# Side-chain swaps in a nanobody modelled against Lisr_2582

The surface covered by the nanobody comprised a strand near the target's N terminus, a helix near its C terminus and their adjoining loops. The target was the UPF0235 protein Lisr_2582 from Legionellales. All structures and binding outcomes described here were computed, not measured.

Target sequence: MSSQADNDWYKILTDGIELFLYIKPGSKKNEIIGLHAGKLKIKVNSPPQEGKANKVLIKFLSSKCNIPRSRFILRKGENSRIKTLFIHCEPRQIFSALKKDLLNL

Starting nanobody: QVQLVESGGGLVQAGGTLKLSCAASGSLSSNRYLAWYRQAPGKQRELVASILSESNISYADSVKGRFTISKDNAENTLYLRMNSLKPEDTAVYYCKAEDLLGSPEDDYWGQGTQVTVSS

Modelled complex:
């Protein structure tokens, strides 16, 4: 059975969803690779410079979820691998878009 | 199949307290997202509170500090304690159990319980 940790990477709010992310820059491709310490671990194809990784991350998720980039707000972790990203959306949009990635965990 | 039945609604004076219950006929743990919604006459159904775990609880701004959501896995029951009730809290309250990886038709809704707050 799934543990409580499998559900700690997000928080549902009345106007969207917060994602708790662990970001690994310097990869050859953008990829959701699993859960790490209760966070959704994502590899991003960007140099280690924090500003560039954030932009690549948001563009990746925006394209994958078909949600405009203007709906994404980086709330915490601008200069950290651990990030809190808020998305103005119906939460089911995120889960529908990421279903294959989440089932491969 | 899971069936959800709300209870605990009623008429209460402003400033009063009610505790809503939502009893499930099956296990709530398989549907991790549990929530209370409400719908006032002529308005859209709105999210009031949601719970994933004791550390992952969310409230609408309009009820924050006044309402408390909780669950009891041993009793298969979701609760909403409503303090400092206001006339604008008047609505039918529904509980919902949702698997976010599933389709909307796999969601479970209760039939609703009426809460009426008089001035």
């Amino acid at each position: 059975m799934s543990s409580q940790a499998d559900n700690d990477w997000y928080k549902i709010l009345t106007d969207g969803i917060e994602l708790f992310l662990y970001i690994k820059p310097g990869s050859k491709k953008n990829e959701i690779i699993g859960l790490h310490a209760g966070k959704l671990k994502i590899k991003v194809n960007s140099p280690p410079q924090e500003g560039k990784a954030n932009k690549v991350l948001i563009k990746f998720l925006s394209s994958k979820c078909n949600i405009p980039r203007s709906r994404f707000i980086l709330r915490k972790g601008e200069n950290s691998r651990i990030k809190t990203l808020f998305i103005h959306c119906e939460p089911r949009q995120i889960f529908s878009a990421l279903k294959k990635d989440l089932l491969n965990l | 199949q899971v069936q959800l039945v709300e209870s605990g609604g009623g008429l209460v004076q402003a400033g009063g307290t009610l505790k809503l219950s939502c009893a499930a006929s099956g296990s709530l743990s398989s549907n991790r997202y549990l929530a209370w919604y409400r719908q006032a006459p002529g308005k859209q159904r709105e999210l009031v509170a949601s719970i994933l775990s004791e550390s992952n609880i969310s409230y609408a701004d309009s009820v924050k500090g006044r309402f408390t959501i909780s669950k009891d896995n041993a009793e298969n029951t979701l609760y909403l304690r409503m303090n400092s009730l206001k006339p604008e809290d008047t609505a039918v309250y529904y509980c919902k159990a949702e698997d976010l990886l599933g389709s909307p038709e796999d969601d479970y809704w209760g039939q609703g319980t009426q809460v009426t707050v008089s001035s």

Residues were numbered sequentially along each chain, without an antibody numbering scheme. Every swap was in the nanobody, and each mutant was built on and compared with the best design so far, termed the incumbent.

## 1. Positions 55 and 56

The Ser55→Asp, Asn56→Lys mutant was predicted to bind worse than the starting design. In CDR2, Ser55 had grazed target Asp8, while Asn56 had hydrogen-bonded to the backbone of target Tyr10 and packed against target Lys11. The mutant could not be placed reliably. Lysine may have suited this site poorly, lacking the amide and bringing positive charge beside another lysine.

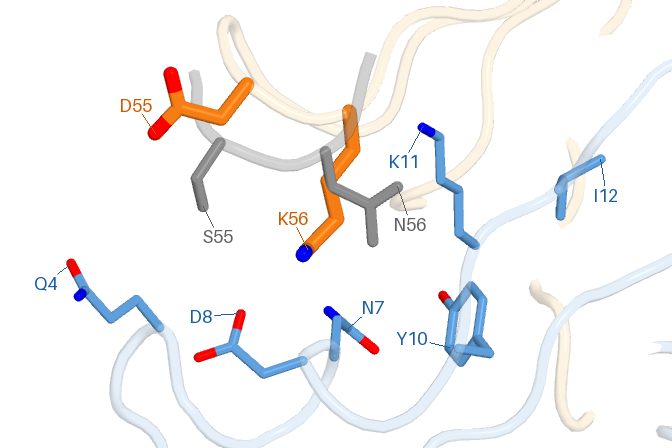
Asn56→Lys and Ser55→Asp near target Asp8, Tyr10 and Lys11, with old side chains gray, new ones orange and target residues blue. These views use one predicted model apiece and draw its polar contacts as dashes; a bond that most other predictions lack is treated as absent in the text.

## 2. Positions 52, 57 and 98

Together, Leu52→Val, Ile57→Thr and Glu98→Ser conferred improved predicted binding. In CDR2, Val52 still packed against target Tyr10 but no longer against Asn7, and Thr57 only brushed target Lys11, where isoleucine had made a backbone hydrogen bond. In CDR3, Ser98 gave up the salt bridge to target Arg92. These losses did not explain the gain, but all three swaps entered the incumbent.

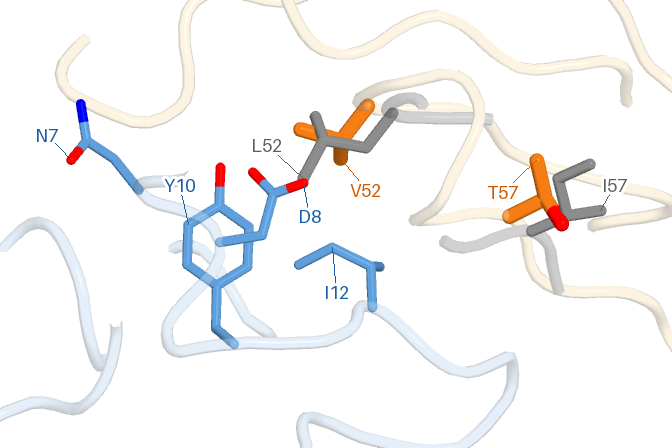
Leu52→Val and Ile57→Thr with target Asn7, Tyr10 and Ile12.

## 3. Positions 53, 100 and 102

Incorporating Ser53→Trp, Leu100→Pro and Gly102→Lys sharply reduced predicted affinity. Ser53 had been hydrogen-bonded to target Asp8. In CDR3, Leu100 had lain against target Tyr10, Ile12 and Phe95, and the Gly102 backbone had bonded to target Arg92. No dependable complex emerged, and added bulk, a constrained loop or charge repulsion could each have contributed.

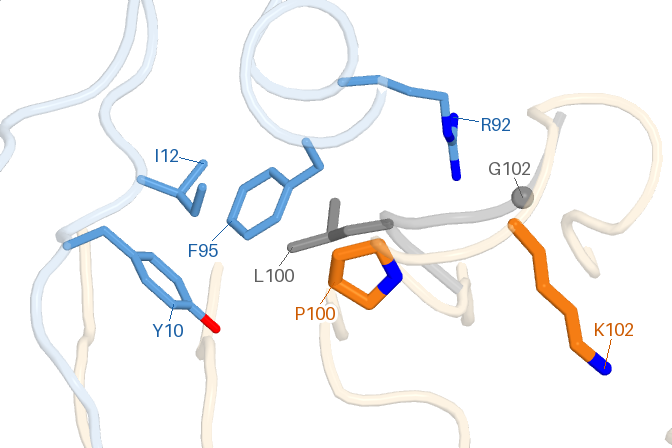
Leu100→Pro and Gly102→Lys, overlaid on the incumbent's pose, with target Tyr10, Ile12, Arg92 and Phe95.

## 4. Positions 59 and 104

With Tyr59→Val and Pro104→Arg, the modelled interaction was essentially unaffected. Valine, like tyrosine, made only glancing contact with target Thr14. Pro104 had rested on target Arg92, whereas Arg104 formed a salt bridge with target Glu90 but lay close to the like charge of Arg92. Attraction and repulsion may have cancelled, and the incumbent stood.

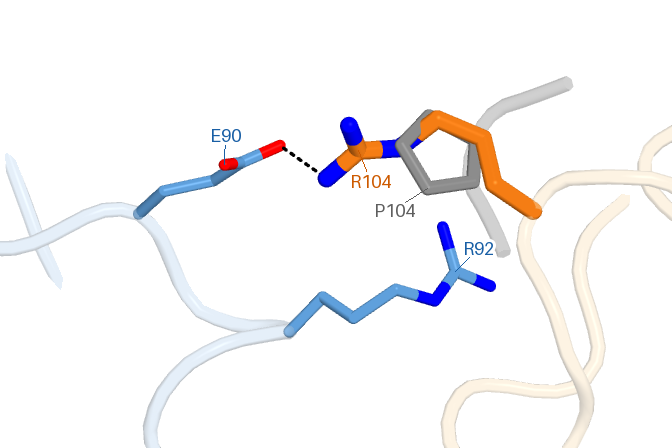
Pro104→Arg with target Glu90 and Arg92.

## 5. Positions 53, 59 and 104

With Ser53→Tyr, Tyr59→Glu and Pro104→Ser, the nanobody was predicted to grip the target far less well, and its position became uncertain. The swaps removed the serine that bonded to target Asp8, put a charge near target Thr14 and took away the proline resting on target Arg92. As in mutant 3, an aromatic ring at 53 was a possible cause.

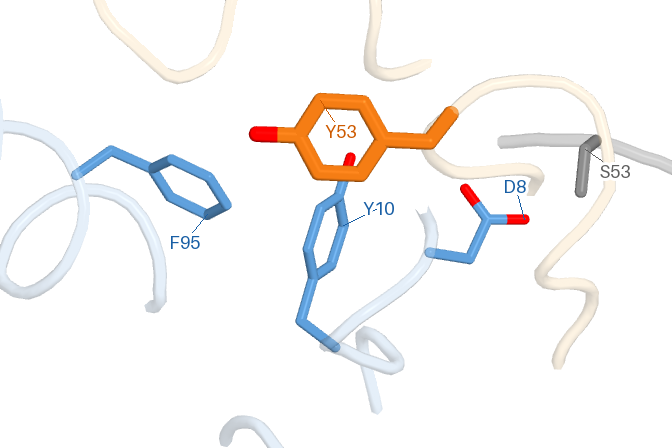
Ser53→Tyr, overlaid on the incumbent's pose, with target Asp8, Tyr10 and Phe95.

## 6. Positions 50, 56 and 101

The Ser50→Arg, Asn56→Val, Leu101→Tyr mutant was judged a much poorer binder in the model, with no credible placement. Ser50 had lacked a steady contact, and Leu101 had packed against Phe95, Lys99 and Leu102 of the target helix. Valine could not reproduce the side-chain bond from Asn56 to the target strand, although either larger newcomer might also have interfered.

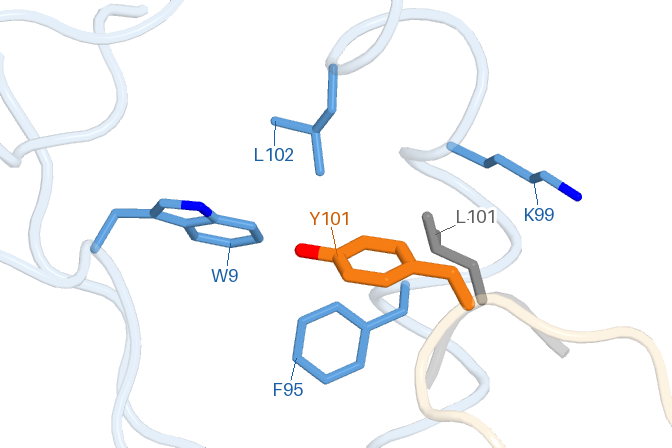
Leu101→Tyr with target Phe95, Lys99 and Leu102.

## 7. Positions 56 and 102

Relative to the incumbent, Asn56→Ile and Gly102→Thr greatly diminished predicted binding and left the complex ill-defined. Isoleucine had no polar group to offer the backbone of target Tyr10. Threonine, with less backbone freedom than glycine, may have distorted the loop where it bonded to target Arg92.

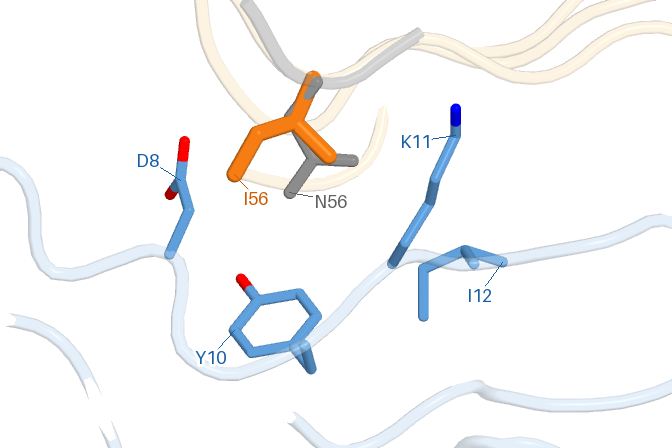
Asn56→Ile, overlaid on the incumbent's pose, with target Tyr10 and Lys11.

## 8. Positions 56, 58 and 102

Introducing Asn56→Thr, Ser58→Leu and Gly102→Thr lowered expected affinity steeply, again without a trustworthy pose. Threonine at 56 was polar, but perhaps lacked the reach of asparagine. Ser58 had skimmed target Ile12, Leu13 and Thr14, where leucine may have been too large. The repeated swap at 102 confounded both readings.

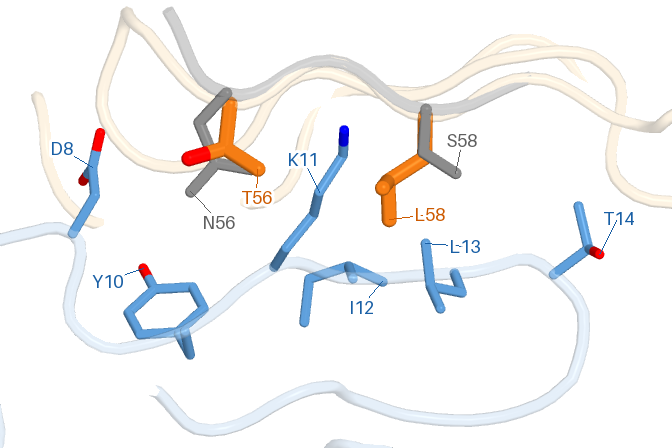
Ser58→Leu and Asn56→Thr, overlaid on the incumbent's pose, with the target segment from Tyr10 to Thr14.

## 9. Positions 59, 99 and 102

With Tyr59→Pro, Asp99→Leu and Gly102→Ser, the predicted interaction suffered. Ser102 preserved the backbone bond to target Arg92, but Leu99 lost the one Asp99 had made, and Pro59 no longer touched target Thr14. Binder Asn56 also stopped packing against target Lys11. New contacts, from binder Arg32 to target Tyr10 and Phe95 and from binder Ser50 to the target Ile12 backbone, apparently failed to compensate.

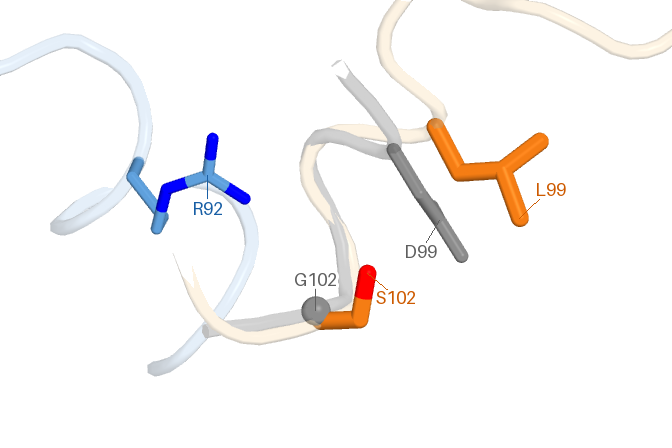
Gly102→Ser and Asp99→Leu with target Arg92.

## 10. Positions 50, 56 and 101

Carrying Ser50→Ala, Asn56→Ser and Leu101→Asn, the nanobody was expected to hold the target much more weakly, and no clear binding mode was found. Ser50 had no stable contact to lose. Likelier causes were a side chain at 56 too short for the target Tyr10 backbone, and a polar amide replacing leucine against target Phe95 and Leu102.

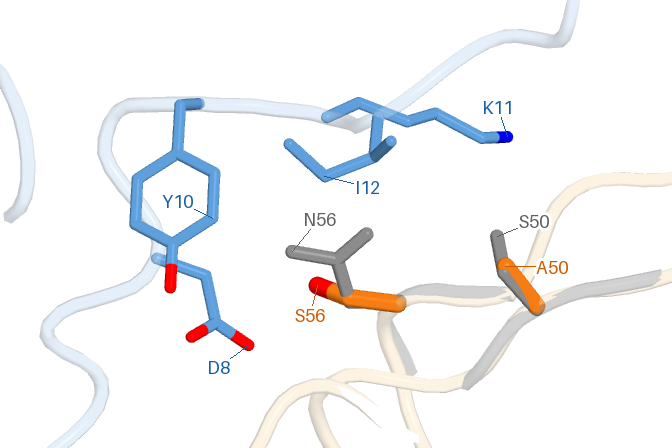
Asn56→Ser and Ser50→Ala, overlaid on the incumbent's pose, with target Tyr10, Lys11 and Ile12.

## 11. Positions 58 and 107

For the Ser58→Val, Asp107→Gly mutant, computed binding was far worse and the docking unreliable. Glycine removed the CDR3 carboxylate that had formed a salt bridge with target Arg92, while branched valine may have crowded the target strand around Leu13. The two effects could not be separated.

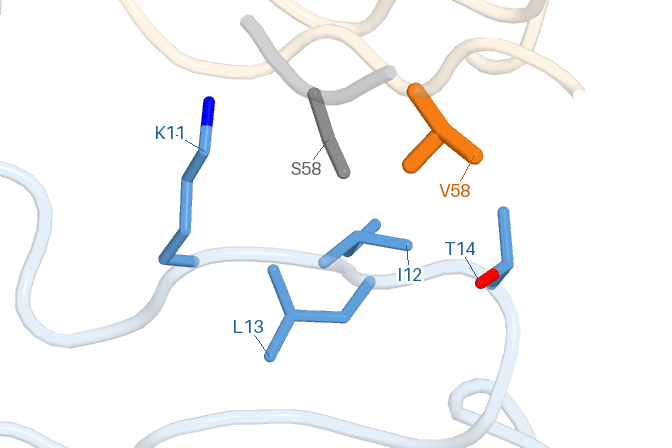
Ser58→Val with target Ile12, Leu13 and Thr14.

## 12. Positions 33 and 101

Judged against the incumbent, Tyr33→Arg and Leu101→Tyr improved predicted binding. Arg33, in CDR1, packed against target Ile12 as tyrosine had. Tyr101 retained target Phe95 and Lys99 and exchanged target Leu102 for Leu103, its ring plausibly suiting this largely hydrophobic face. Binder Val52 gained packing against target Asn7, and binder Tyr59 a backbone bond to target Thr14. Both swaps were carried forward, suggesting that Tyr101 alone had not caused the loss in mutant 6.

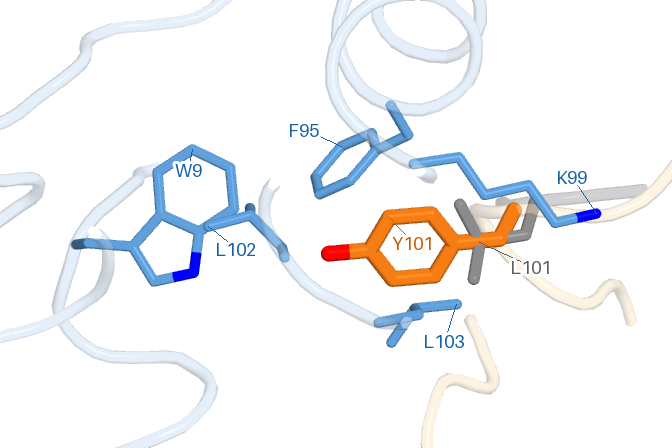
Leu101→Tyr with target Phe95, Lys99, Leu102 and Leu103.

## 13. Positions 101 and 102

Incorporating Tyr101→Thr and Gly102→Ala cut predicted affinity severely. Ala102 kept the backbone bond to target Arg92, but Thr101 reached only Phe95 on the target helix, losing Lys99 and Leu103. Binder Leu100 left target Tyr10, and binder Thr57 and Tyr59 lost their backbone bonds to target Lys11 and Thr14. The altered CDR3 thus appeared to loosen distant parts of the interface too.

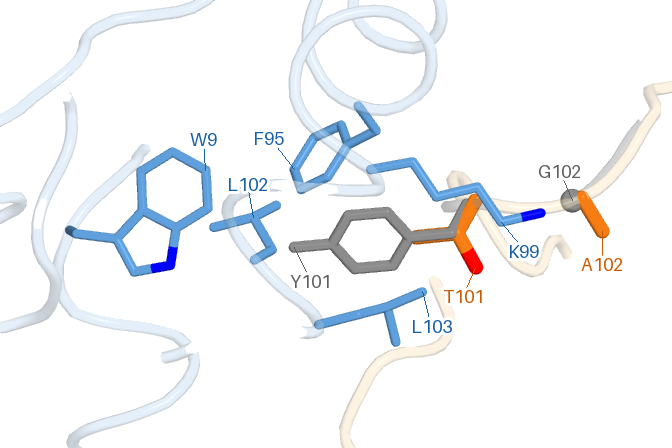
Tyr101→Thr and Gly102→Ala with target Phe95, Lys99 and Leu103.

## 14. Positions 100 and 102

With Leu100→Phe and Gly102→His, the computed interaction deteriorated greatly, and no convincing arrangement remained. Leu100 had packed against target Tyr10 and Phe95, and Gly102 had bonded to target Arg92. Either new ring may have been too bulky for a loop lying so close to the target.

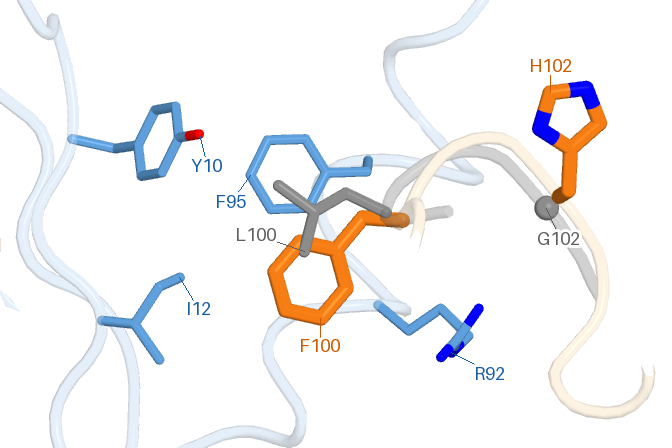
Leu100→Phe and Gly102→His with target Tyr10, Arg92 and Phe95.

## 15. Positions 58, 103 and 107

Bearing Ser58→Gly, Ser103→Asp and Asp107→Glu, the nanobody had a far weaker predicted grip and could not be positioned with confidence. Glycine removed the side chain that by then packed against target Leu13. Ser103 had grazed target Arg92 and Asp107 had paired with it, so adding one acid and lengthening another was not enough, despite the complementary charge.

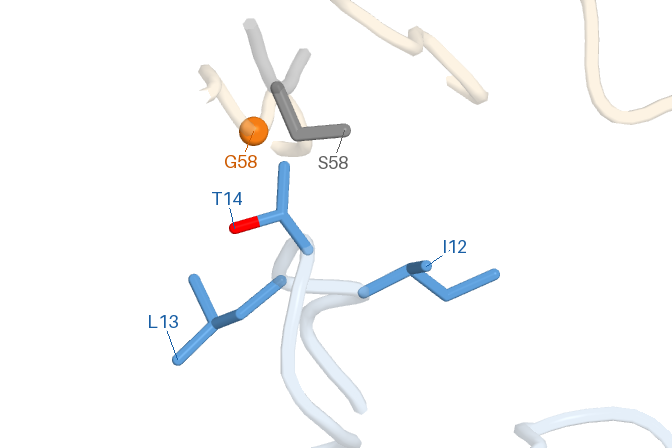
Ser58→Gly with target Ile12, Leu13 and Thr14.

## 16. Positions 52, 58 and 101

The Val52→Thr, Ser58→Ala, Tyr101→Val mutant was predicted to bind much worse, and its pose was unresolved. Threonine placed a hydroxyl where valine had packed against target Asn7 and Tyr10, and alanine removed one beside target Leu13. Val101, like threonine before it, was probably too short to span target Phe95, Lys99 and Leu103.

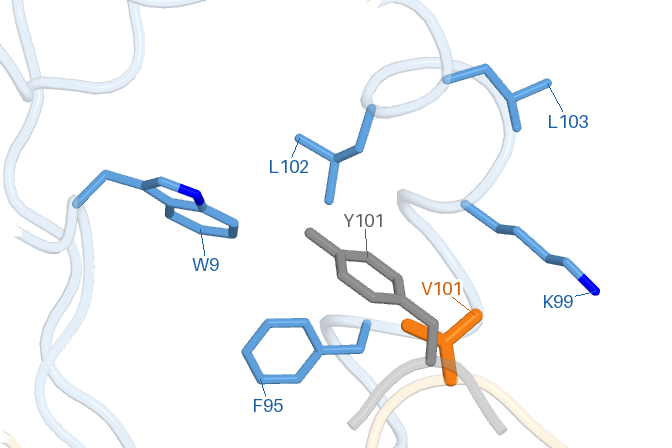
Tyr101→Val with target Phe95, Lys99 and Leu103.

## 17. Positions 55, 58 and 59

Compared with the incumbent, Ser55→Asp, Ser58→Ala and Tyr59→His conferred better predicted binding, and all were retained. Asp55 kept the backbone bond to target Lys11, and Ala58 still packed against target Leu13. His59 lost the backbone bond to target Thr14 and merely brushed it. The contacts did not account for the gain, though an acid near lysine and a methyl against leucine were chemically reasonable. The result shifted suspicion in mutants 1 and 16 towards their other swaps.

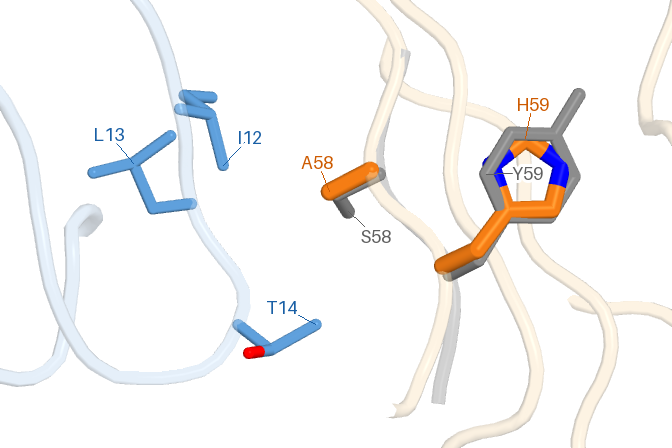
Ser58→Ala and Tyr59→His with target Ile12, Leu13 and Thr14.

## The best design and the target's preferences

Mutant 17 was the best design overall, with far better predicted binding than the start and an interface modelled with moderate confidence. It carried Tyr33→Arg, Leu52→Val, Ser55→Asp, Ile57→Thr, Ser58→Ala, Tyr59→His, Glu98→Ser and Leu101→Tyr.

Final nanobody: QVQLVESGGGLVQAGGTLKLSCAASGSLSSNRRLAWYRQAPGKQRELVASIVSEDNTAHADSVKGRFTISKDNAENTLYLRMNSLKPEDTAVYYCKASDLYGSPEDDYWGQGTQVTVSS

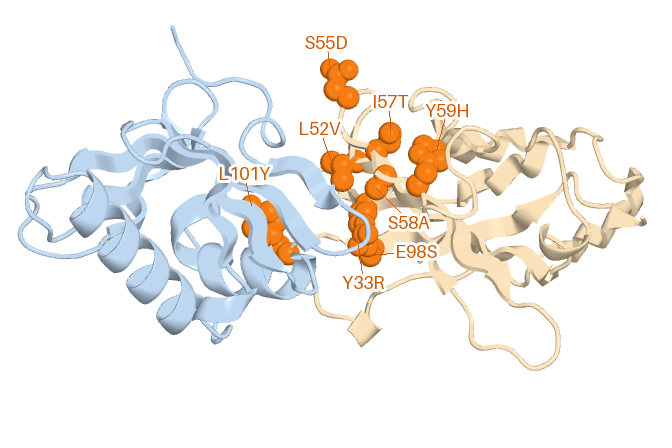
The final complex, with the target pale blue, the nanobody pale orange and side chains that differ from the start as orange spheres.

Because swaps always came in groups, each preference was an inference. Along the target strand, the predictions favored CDR2 backbone bonds from Asp55 and Thr57 to target Lys11, with Asn56 bonding to the backbone of target Tyr10 and Ile12. They also favored compact side chains at binder positions 52 and 58, against target Tyr10 and Leu13 respectively. Binder Arg33 packed against target Ile12 and, in the final model, formed a salt bridge with target Glu90.

On the helix, the predictions favored binder Leu100 bridging target Tyr10 and Phe95, and a large side chain such as Tyr101 covering target Phe95, Lys99 and Leu103. Target Arg92 was held by the binder's Asp107 salt bridge, Pro104 packing and backbone bonds from Asp99 and Gly102. Every mutant that replaced binder Asn56, Leu100, Gly102 or Asp107 was predicted to bind worse. The models likewise argued against aromatic rings at 53, anything but serine or alanine at 58, and short side chains at 101.